The target was a DUF2789 domain-containing protein from Pseudomonadota, with the sequence: METQFHTMENLFLQLGLKNDAYAIRRFIEIHRLQDDENIEDALFWSPNQAAFLRECLTADSDWAEVVDQLSAQLRV

The starting binder was an antibody Fv: VH: QVQLVQSGAEVKKPGSSVKVSCKASGYTFSDYYIHWVRQAPGQGLEWMGEIFPKDGDTDYNQRFKGRVTITADESTSTAYMELSSLRSEDTAVYYCARGAKSVHYLFDIWGQGTLVTVSS VL: DIVMTQTPLSLSVTPGQPASISCRSSQSLVTLFGITFLHWYLQKPGQSPQLLIYEVSDRASGVPDRFSGSGSGTDFTLKISRVEAEDVGVYYCMQATRSPPTFGQGTKLEIK

Structure prediction before any mutation:
Amino acid sequence: METQFHTMENLFLQLGLKNDAYAIRRFIEIHRLQDDENIEDALFWSPNQAAFLRECLTADSDWAEVVDQLSAQLRV
Amino acid sequence: QVQLVQSGAEVKKPGSSVKVSCKASGYTFSDYYIHWVRQAPGQGLEWMGEIFPKDGDTDYNQRFKGRVTITADESTSTAYMELSSLRSEDTAVYYCARGAKSVHYLFDIWGQGTLVTVSS
Amino acid sequence: DIVMTQTPLSLSVTPGQPASISCRSSQSLVTLFGITFLHWYLQKPGQSPQLLIYEVSDRASGVPDRFSGSGSGTDFTLKISRVEAEDVGVYYCMQATRSPPTFGQGTKLEIK
């Protein structure tokens, strides 16, 4: 059994966010994406956070899956 | 405009408690962490703990374990920090600060500070 | 806790001259993808701290471009290209990579 490295908790850690399950839920609750808005373009990120998310989405398929999960949750 | 306004200076005896208030205005209080940071005279800054006002969840610096309690009242947009079992070493200016929404330990707005003097 | 060490603890600078403040962490502040949560605050005399530089090198809103930050790993630097009278105060670096966030001991900048 493989320990998952590409997790939502580790993504939040890399973004400089508090990364326990409750903190992730809080973040999702107070941040929303419009249907036509890409997550990496959201104005609540710092420039470095946005650049990191773009790199995840273009260069690393395993991180891209986690970022896509977050994107979907921010749209609900 | 966004601001944090703290309660006035306090003089306390060793062994007592102090409760400092921090009233927020100009933004949605419940959406941002509030942090508490202290500064002893002539010394640097020390993070004490945090609260998320919407659900009341807290996290504390281990150095203050058991002595600090942070609370928030959404209805008045006010956070509180209570420090118990005061010692002379607790003489300091106590600041509240708002954490940035997307970078957790980035303190973008600070209160004016509250001087707490602990003396016998 | 990560210990943040600033040098020098005090600077006296002639107006118009450059200033440089060093900040060193006891552990690397690198994340997997290179975002470093190292911030600088300025506390002017009689005031509360204010955010100056975030994430090593990004200036906060309203901060003049004579302020710059750089560094990586354990070694970070704040530079002021031309010191002005309003720059007096105490400069703090802070790491925000691990809980608890921790500050350097501060560097007092004075005009000579």
């Amino acid at each position: 059994m493989e320990t998952q490295f590409h997790t939502m908790e580790n993504l939040f850690l890399q973004l400089g966010l508090k990364n326990d399950a409750y903190a992730i839920r809080r973040f999702i609750e107070i941040h929303r994406l419009q249907d036509d808005e890409n997550i990496e373009d959201a104005l609540f990120w710092s420039p470095n956070q946005a650049a990191f998310l773009r790199e995840c989405l273009t260069a690393d398929s395993d991180w891209a899956e986690v970022v896509d999960q977050l994107s979907a949750q921010l749209r609900v | 405009q966004v601001q944090l306004v703290q309660s006035g200076a306090e003089v306390k005896k060793p062994g007592s408690s102090v409760k400092v208030s921090c009233k927020a205005s100009g933004y949605t209080f419940s959406d941002y962490y509030i942090h508490w940071v202290r500064q002893a005279p002539g010394q640097g800054l020390e993070w004490m703990g945090e609260i998320f006002p919407k659900d009341g969840d807290t996290d504390y610096n281990q150095r203050f374990k058991g002595r600090v309690t942070i609370t928030a009242d959404e209805s008045t947009s006010t956070a509180y920090m209570e420090l118990s079992s005061l010692r002379s070493e607790d003489t300091a200016v106590y600041y509240c600060a708002r954490g940035a929404k997307s970078v957790h330990y980035l303190f973008d707005i600070w209160g004016q500070g509250t001087l707490v003097t602990v003396s016998s | 806790d990560i210990v943040m060490t600033q040098t020098p603890l005090s600077l006296s600078v002639t107006p118009g001259q450059p200033a440089s403040i060093s900040c060193r962490s006891s552990q690397s502040l690198v994340t997997l993808f290179g975002i470093t949560f190292l911030h600088w605050y300025l506390q002017k005399p009689g005031q509360s701290p204010q955010l100056l530089i975030y994430e090593v090198s990004d200036r906060a809103s309203g901060v003049p471009d004579r302020f710059s930050g750089s560094g990586s790993g354990t070694d970070f630097t704040l530079k002021i290209s031309r010191v002005e009278a309003e720059d007096v105060g105490v400069y703090y670096c802070m790491q925000a990579t691990r809980s608890p966030p921790t500050f350097g001991q501060g560097t007092k900048l004075e005009i000579k």

Binder residues are marked HC (heavy chain) or LC (light chain) and numbered sequentially along each chain; unmarked residues belong to the target. Every structure and binding effect described here was predicted by computation, and none was measured.

The site had a basic side and a more hydrophobic side. On the first, HC Glu50 paired with target Lys18, and HC Asp55 and HC Asp57 with Arg26. On the second, CDR-L1 lay against Phe5, Leu15, Phe52 and Trp63. CDR-H3 reached His31, Phe44 and Gln49, while CDR-L2 hydrogen-bonded to Ser46 and Asn48. Each variant was made from, and compared with, the best design so far, called the reference.

The first variant had methionine in place of HC Lys101, which rested against target Ile30 and His31. The replacement was predicted to be neutral and was not kept. Methionine retained the His31 contact, suggesting that the positive charge contributed little.

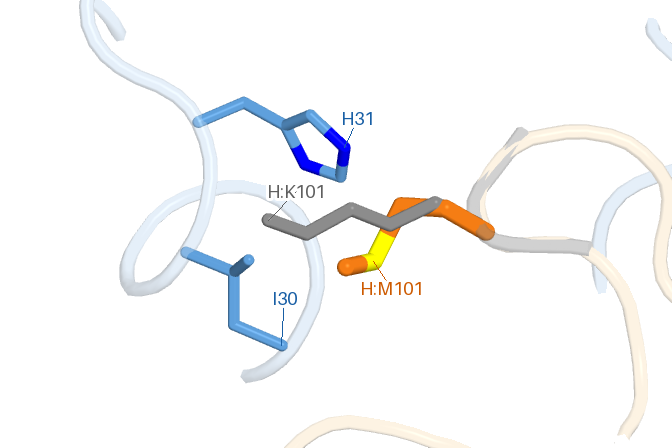
Methionine (orange) in place of HC Lys101 (gray), with target Ile30 and His31 in blue. Dashes in these pictures mark polar contacts in a single prediction; the discussion ignores those that don't recur across predictions.

The next variant combined tyrosine in place of HC Phe52, phenylalanine in place of HC Asp57, valine in place of HC Ser102 and histidine in place of HC Val103. The first two original residues contacted Arg26, the serine hydrogen-bonded to Phe44 and Gln49, and the valine grazed Gly16, Leu17 and Gln49. The set was predicted to weaken binding greatly. No reliable bound structure emerged, so loss of an Arg26 salt bridge was only one possible cause.

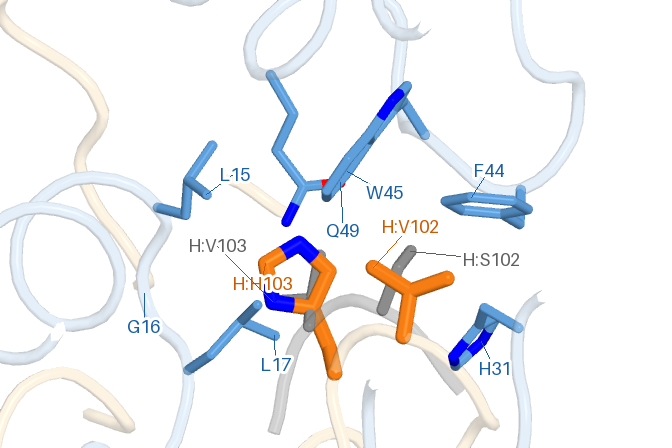
Valine in place of HC Ser102 and histidine in place of HC Val103, near target Gly16, Leu17, Phe44 and Gln49.

Tyrosine was then put in place of LC Phe33, whose ring lay against target Phe52 and Trp63. Predicted binding was essentially unchanged, and the reference stood. Tyrosine preserved both contacts and added a hydrogen bond to Trp63, which may only have repaid the cost of taking its hydroxyl out of water.

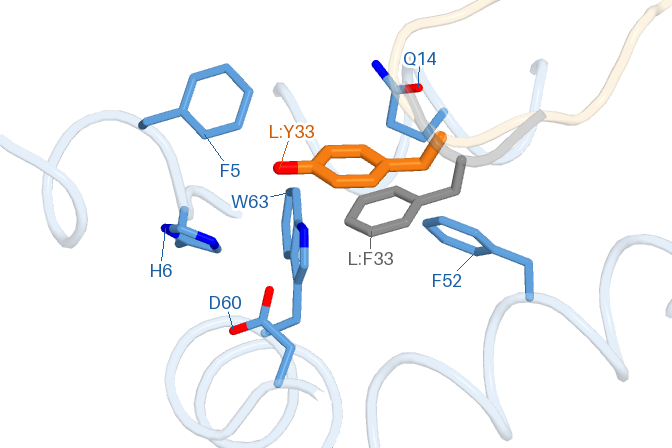
Tyrosine in place of LC Phe33, beside target Phe52 and Trp63.

LC Glu55 hydrogen-bonded to target Ser46 and Asn48. Arginine in its place was predicted to destabilize the complex severely. The variant could not be positioned with confidence, but a long, positive hydrogen-bond donor was probably a poor substitute for an accepting carboxylate.

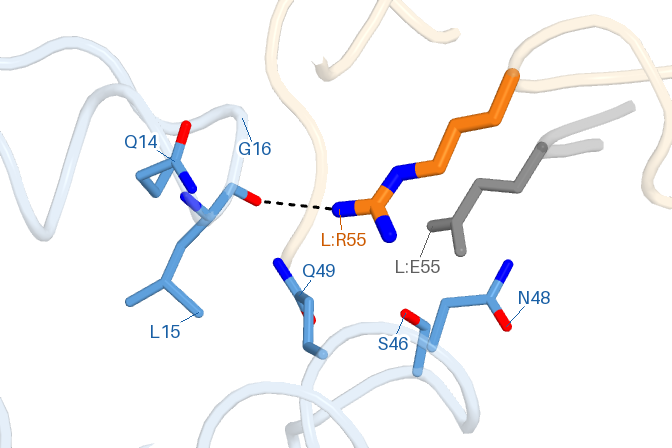
Arginine in place of LC Glu55, near target Ser46 and Asn48.

Arginine was also tried in place of LC Thr31, which only brushed target Gln14. This replacement was predicted to strengthen binding, and the variant became the reference. The longer side chain reached Leu13, a likely source of the gain. Elsewhere, HC Phe52 picked up Ile30, while the losses included a backbone hydrogen bond between HC His104 and Gly16.

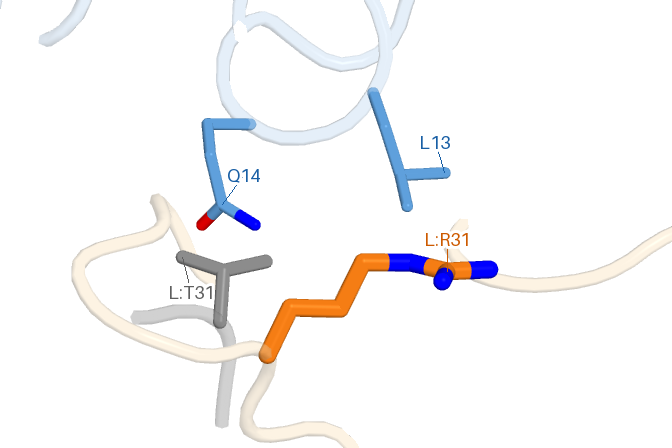
Arginine in place of LC Thr31, with target Leu13 and Gln14.

In this reference, LC Ile35 touched target Asn48 and Gln49. Leucine in its place was predicted to boost binding and was carried forward. It contacted Leu15, Asn48 and Phe52, so moving the branch one carbon outward apparently improved the hydrophobic fit. LC Arg31 also gained a hydrogen bond to the Leu13 backbone, and the bond to Gly16 returned.

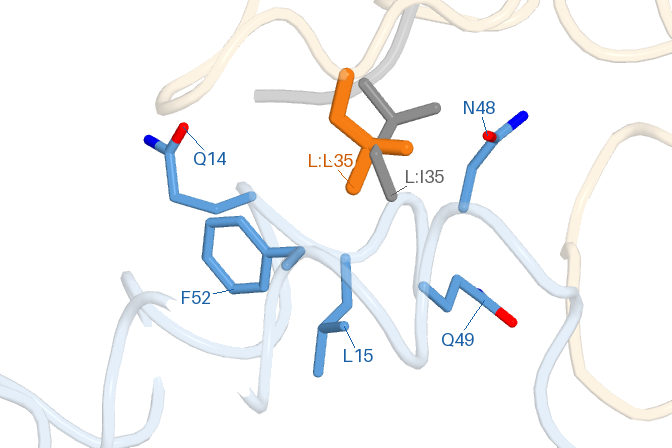
Leucine in place of LC Ile35, among target Leu15, Asn48, Gln49 and Phe52.

Another variant carried glutamine in place of HC Glu50, serine in place of HC Asp57, arginine in place of HC Ser102 and tyrosine in place of LC Phe33. The acids had paired with Lys18 and Arg26, the serine had bonded to Phe44 and Gln49, and the phenylalanine had touched target Phe52, Glu55 and Cys56. The combination was predicted to be strongly deleterious and gave no dependable structure. Removing salt bridges while adding positive charge near a basic surface offered a plausible explanation.

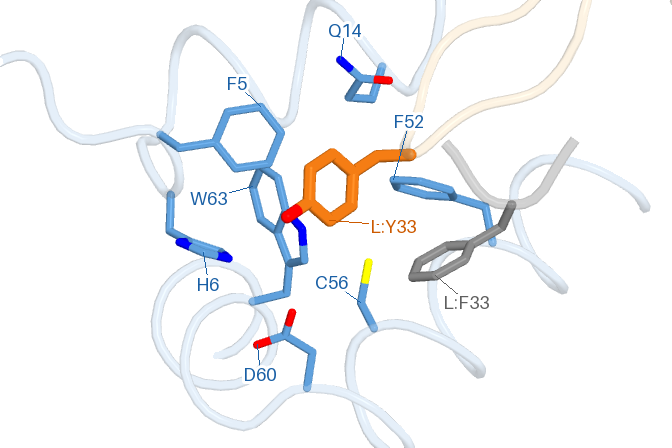
Tyrosine in place of LC Phe33, laid onto the earlier design's pose near target Phe52, Cys56 and Trp63.

Threonine in place of HC Ser102 was next joined by serine in place of LC Arg31, phenylalanine in place of LC Leu32 and leucine in place of LC Phe33. The HC serine had bonded to Phe44 and Gln49, while the LC residues had covered target Leu13, Gln14, Phe52, Glu55, Cys56 and Trp63. Together the replacements were predicted to diminish binding. Threonine kept the serine's bonds and added contacts with Phe27 and His31, but the altered LC residues let go of Leu13, Glu55 and Cys56, which may have outweighed any gain.

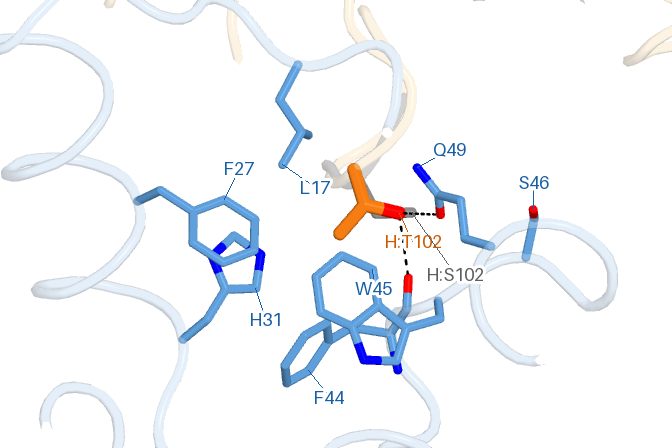
Threonine in place of HC Ser102, with target Phe27, His31, Phe44 and Gln49.

HC Asp55 formed a salt bridge with target Arg26. Putting tryptophan in its place was predicted to weaken binding. The indole lay against Arg26 and Glu29, but its larger surface apparently could not make up for the lost charge pair.

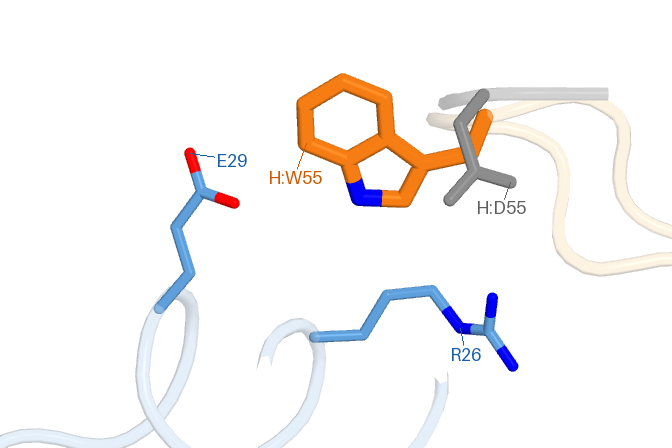
Tryptophan in place of HC Asp55, beside target Arg26 and Glu29.

The following variant had leucine in place of HC Glu50, the salt-bridge partner of target Lys18. It was predicted to destabilize the complex. Leucine still touched the lysine but could not balance its charge, the likeliest cause. In addition, HC His104 lost its hold on Gly16 and Lys18, and HC Asp57 came close to the like-charged Asp20.

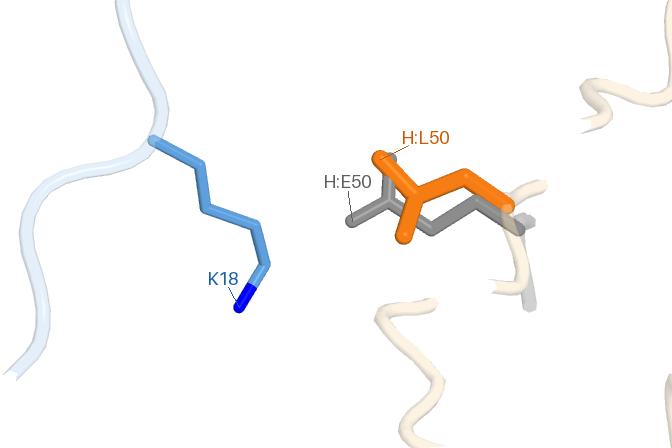
Leucine in place of HC Glu50, with target Lys18.

A further variant had glutamate in place of HC Lys101, phenylalanine in place of LC Leu32, isoleucine in place of LC Leu35 and asparagine in place of LC Asp58. The lysine had touched Ile30, the leucines had spanned Gln14, Leu15, Asn48, Phe52 and Trp63, and the aspartate had hydrogen-bonded to Asn48. The net effect was predicted to be neutral, leaving the reference unchanged. Glutamate bonded to His31 and touched Phe44, perhaps offsetting the LC contacts lost with Gln14, Leu15 and Trp63 and the lost bond to Asn48.

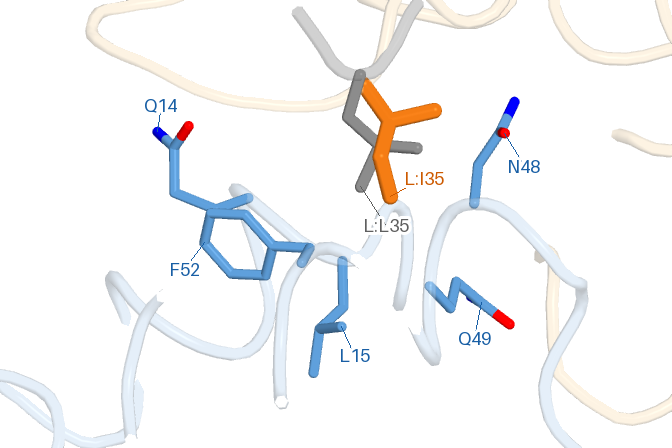
Isoleucine in place of LC Leu35, near target Leu15, Asn48, Gln49 and Phe52.

HC Val103 made only glancing contact with target Gly16, Leu17 and Gln49. Aspartate in its place was predicted to be deleterious. It found no bonding partner on the target, and the neighboring HC His104 lost its backbone bond to Gly16. An unpaired charge partly shielded from water may have been the cost.

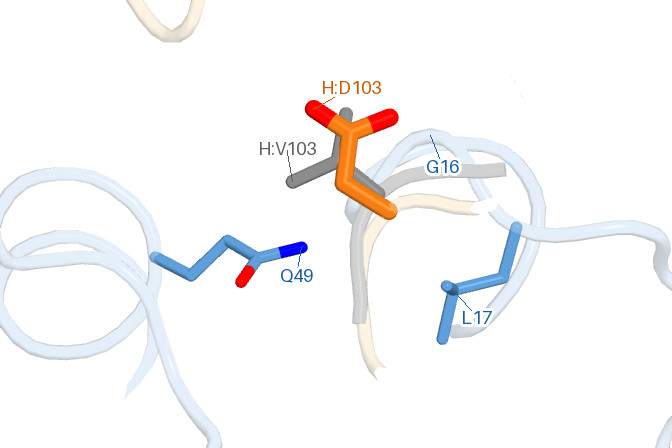
Aspartate in place of HC Val103, with target Gly16, Leu17 and Gln49.

Leucine was tried in place of LC Phe37, which covered target Leu15 and Gly16. The prediction was for diminished binding. The smaller side chain reached only Gly16, and nearby contacts shifted, with LC Arg31 losing its bond to Leu13 and LC Leu32 leaving Trp63. The ring therefore seemed to support the seating of CDR-L1 as a whole.

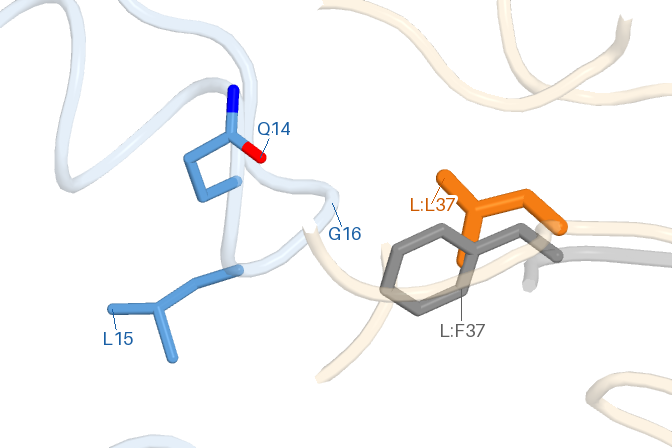
Leucine in place of LC Phe37, beside target Gln14, Leu15 and Gly16.

HC Ser102 bonded to the target's Phe44 backbone through its hydroxyl, and to Gln49 through its own backbone. Alanine in its place was predicted to leave binding about the same, so the reference stayed. Alanine kept the Gln49 bond and nestled against Phe44 and Trp45, apparently an even trade of a hydrogen bond for nonpolar contact.

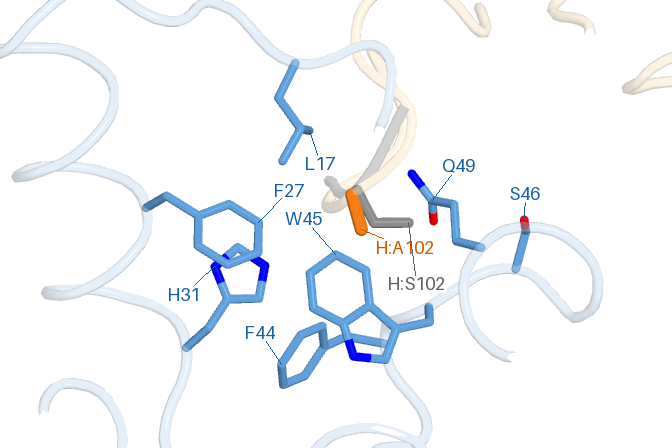
Alanine in place of HC Ser102, with target Phe44, Trp45 and Gln49.

The next variant brought together phenylalanine in place of HC Tyr33, methionine in place of HC Lys101, alanine in place of HC Ser102 and glycine in place of LC Ala96. The tyrosine had touched Lys18 and hydrogen-bonded to Arg26, the lysine had touched Ile30, and the serine had bonded to Phe44 and Gln49; the LC alanine had no consistent target contact. The combination was predicted to be beneficial and became the reference.

Phenylalanine now lay against Lys18 and Arg26, methionine against His31 and Phe44, and alanine against Phe44 and Trp45, while glycine made no lasting contact. HC Asp55 gained a hydrogen bond to Tyr22. Added nonpolar packing may have helped, but no single replacement could be credited: methionine and alanine had each been neutral alone, and the others were never isolated.

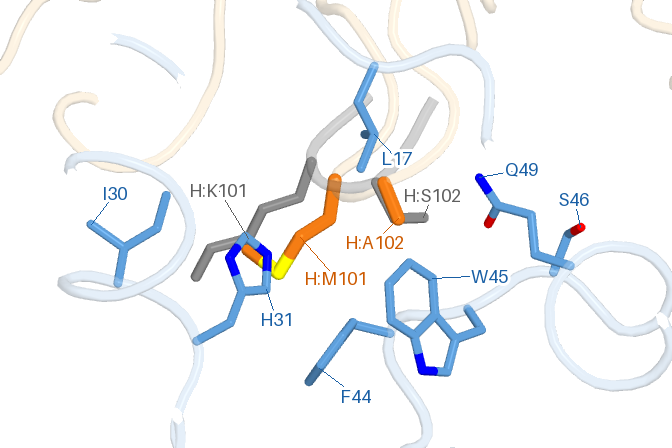
Alanine in place of HC Ser102 and methionine in place of HC Lys101, near target His31, Phe44 and Trp45.

On this background came asparagine in place of HC Asp55, aspartate in place of HC Ala102, phenylalanine in place of LC Leu32 and leucine in place of LC Phe33. The original aspartate had engaged Tyr22 and Arg26, the alanine Phe44, Trp45 and Gln49, and the LC pair the patch around target Phe52. Binding was predicted to weaken sharply. With no trustworthy structure the cause remained uncertain, although a lost salt bridge and a charge placed against aromatic residues were both candidates.

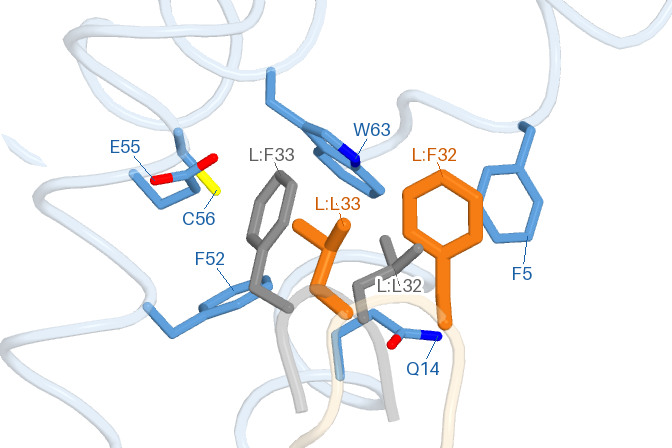
Phenylalanine in place of LC Leu32 and leucine in place of LC Phe33, with target Phe5, Gln14, Phe52 and Trp63.

Another variant had phenylalanine in place of HC Asp55, glutamate in place of HC Asp57, isoleucine in place of HC Val103 and threonine in place of LC Leu32. Both aspartates had engaged Tyr22 and Arg26, the valine had skimmed Ser46 and Gln49, and the leucine had touched Phe5, Gln14, Phe52 and Trp63. These replacements were predicted to destabilize the complex greatly. Glutamate preserved its salt bridge to Arg26, but phenylalanine could form none, and neither retained Tyr22. Threonine added a hydrogen bond to Gln14 while giving up Phe5 and Trp63, and isoleucine stayed peripheral. Losses on both chains may have contributed.

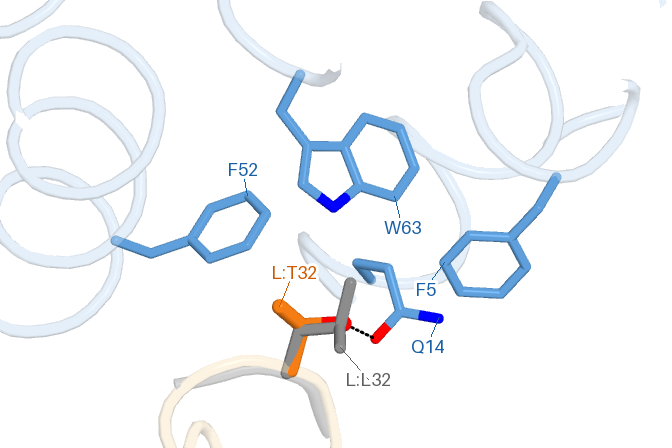
Threonine in place of LC Leu32, among target Phe5, Gln14, Phe52 and Trp63.

The best design overall carried HC Phe33, HC Met101, HC Ala102, LC Arg31, LC Leu35 and LC Gly96. Together these were predicted to strengthen binding greatly over the start, with moderate confidence in the modelled interface. Its sequence was: VH: QVQLVQSGAEVKKPGSSVKVSCKASGYTFSDYFIHWVRQAPGQGLEWMGEIFPKDGDTDYNQRFKGRVTITADESTSTAYMELSSLRSEDTAVYYCARGAMAVHYLFDIWGQGTLVTVSS VL: DIVMTQTPLSLSVTPGQPASISCRSSQSLVRLFGLTFLHWYLQKPGQSPQLLIYEVSDRASGVPDRFSGSGSGTDFTLKISRVEAEDVGVYYCMQGTRSPPTFGQGTKLEIK

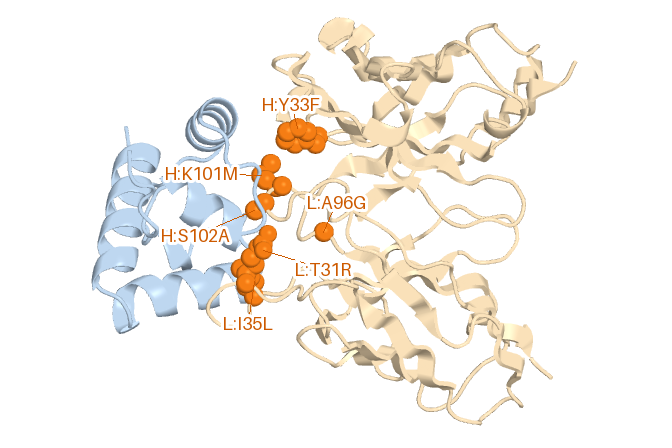
The final complex, with the target pale blue, the binder pale orange and side chains that differ from the start as orange spheres.

On the target's basic side, the predictions favored acidic partners: HC Glu50 and HC Asp59 for Lys18, and HC Asp55 and HC Asp57 for Arg26, with the rings of HC Phe33 and HC Phe52 alongside. On the hydrophobic side, they favored LC Leu32, an aromatic ring at LC position 33, LC Leu35 and LC Phe37, with LC Arg31 reaching the Leu13 backbone. LC Glu55 and LC Asp58 supplied hydrogen-bond acceptors for Ser46 and Asn48. Near Phe44, a small residue suited HC position 102, whereas HC position 101 tolerated varied chemistry.

The predictions disfavored removing the acids at HC positions 50 and 55, reversing the charge of LC Glu55, putting an acid at HC position 103 and shrinking LC Phe37. Designs fared best when they extended the packing while preserving the charge pairs with Lys18 and Arg26.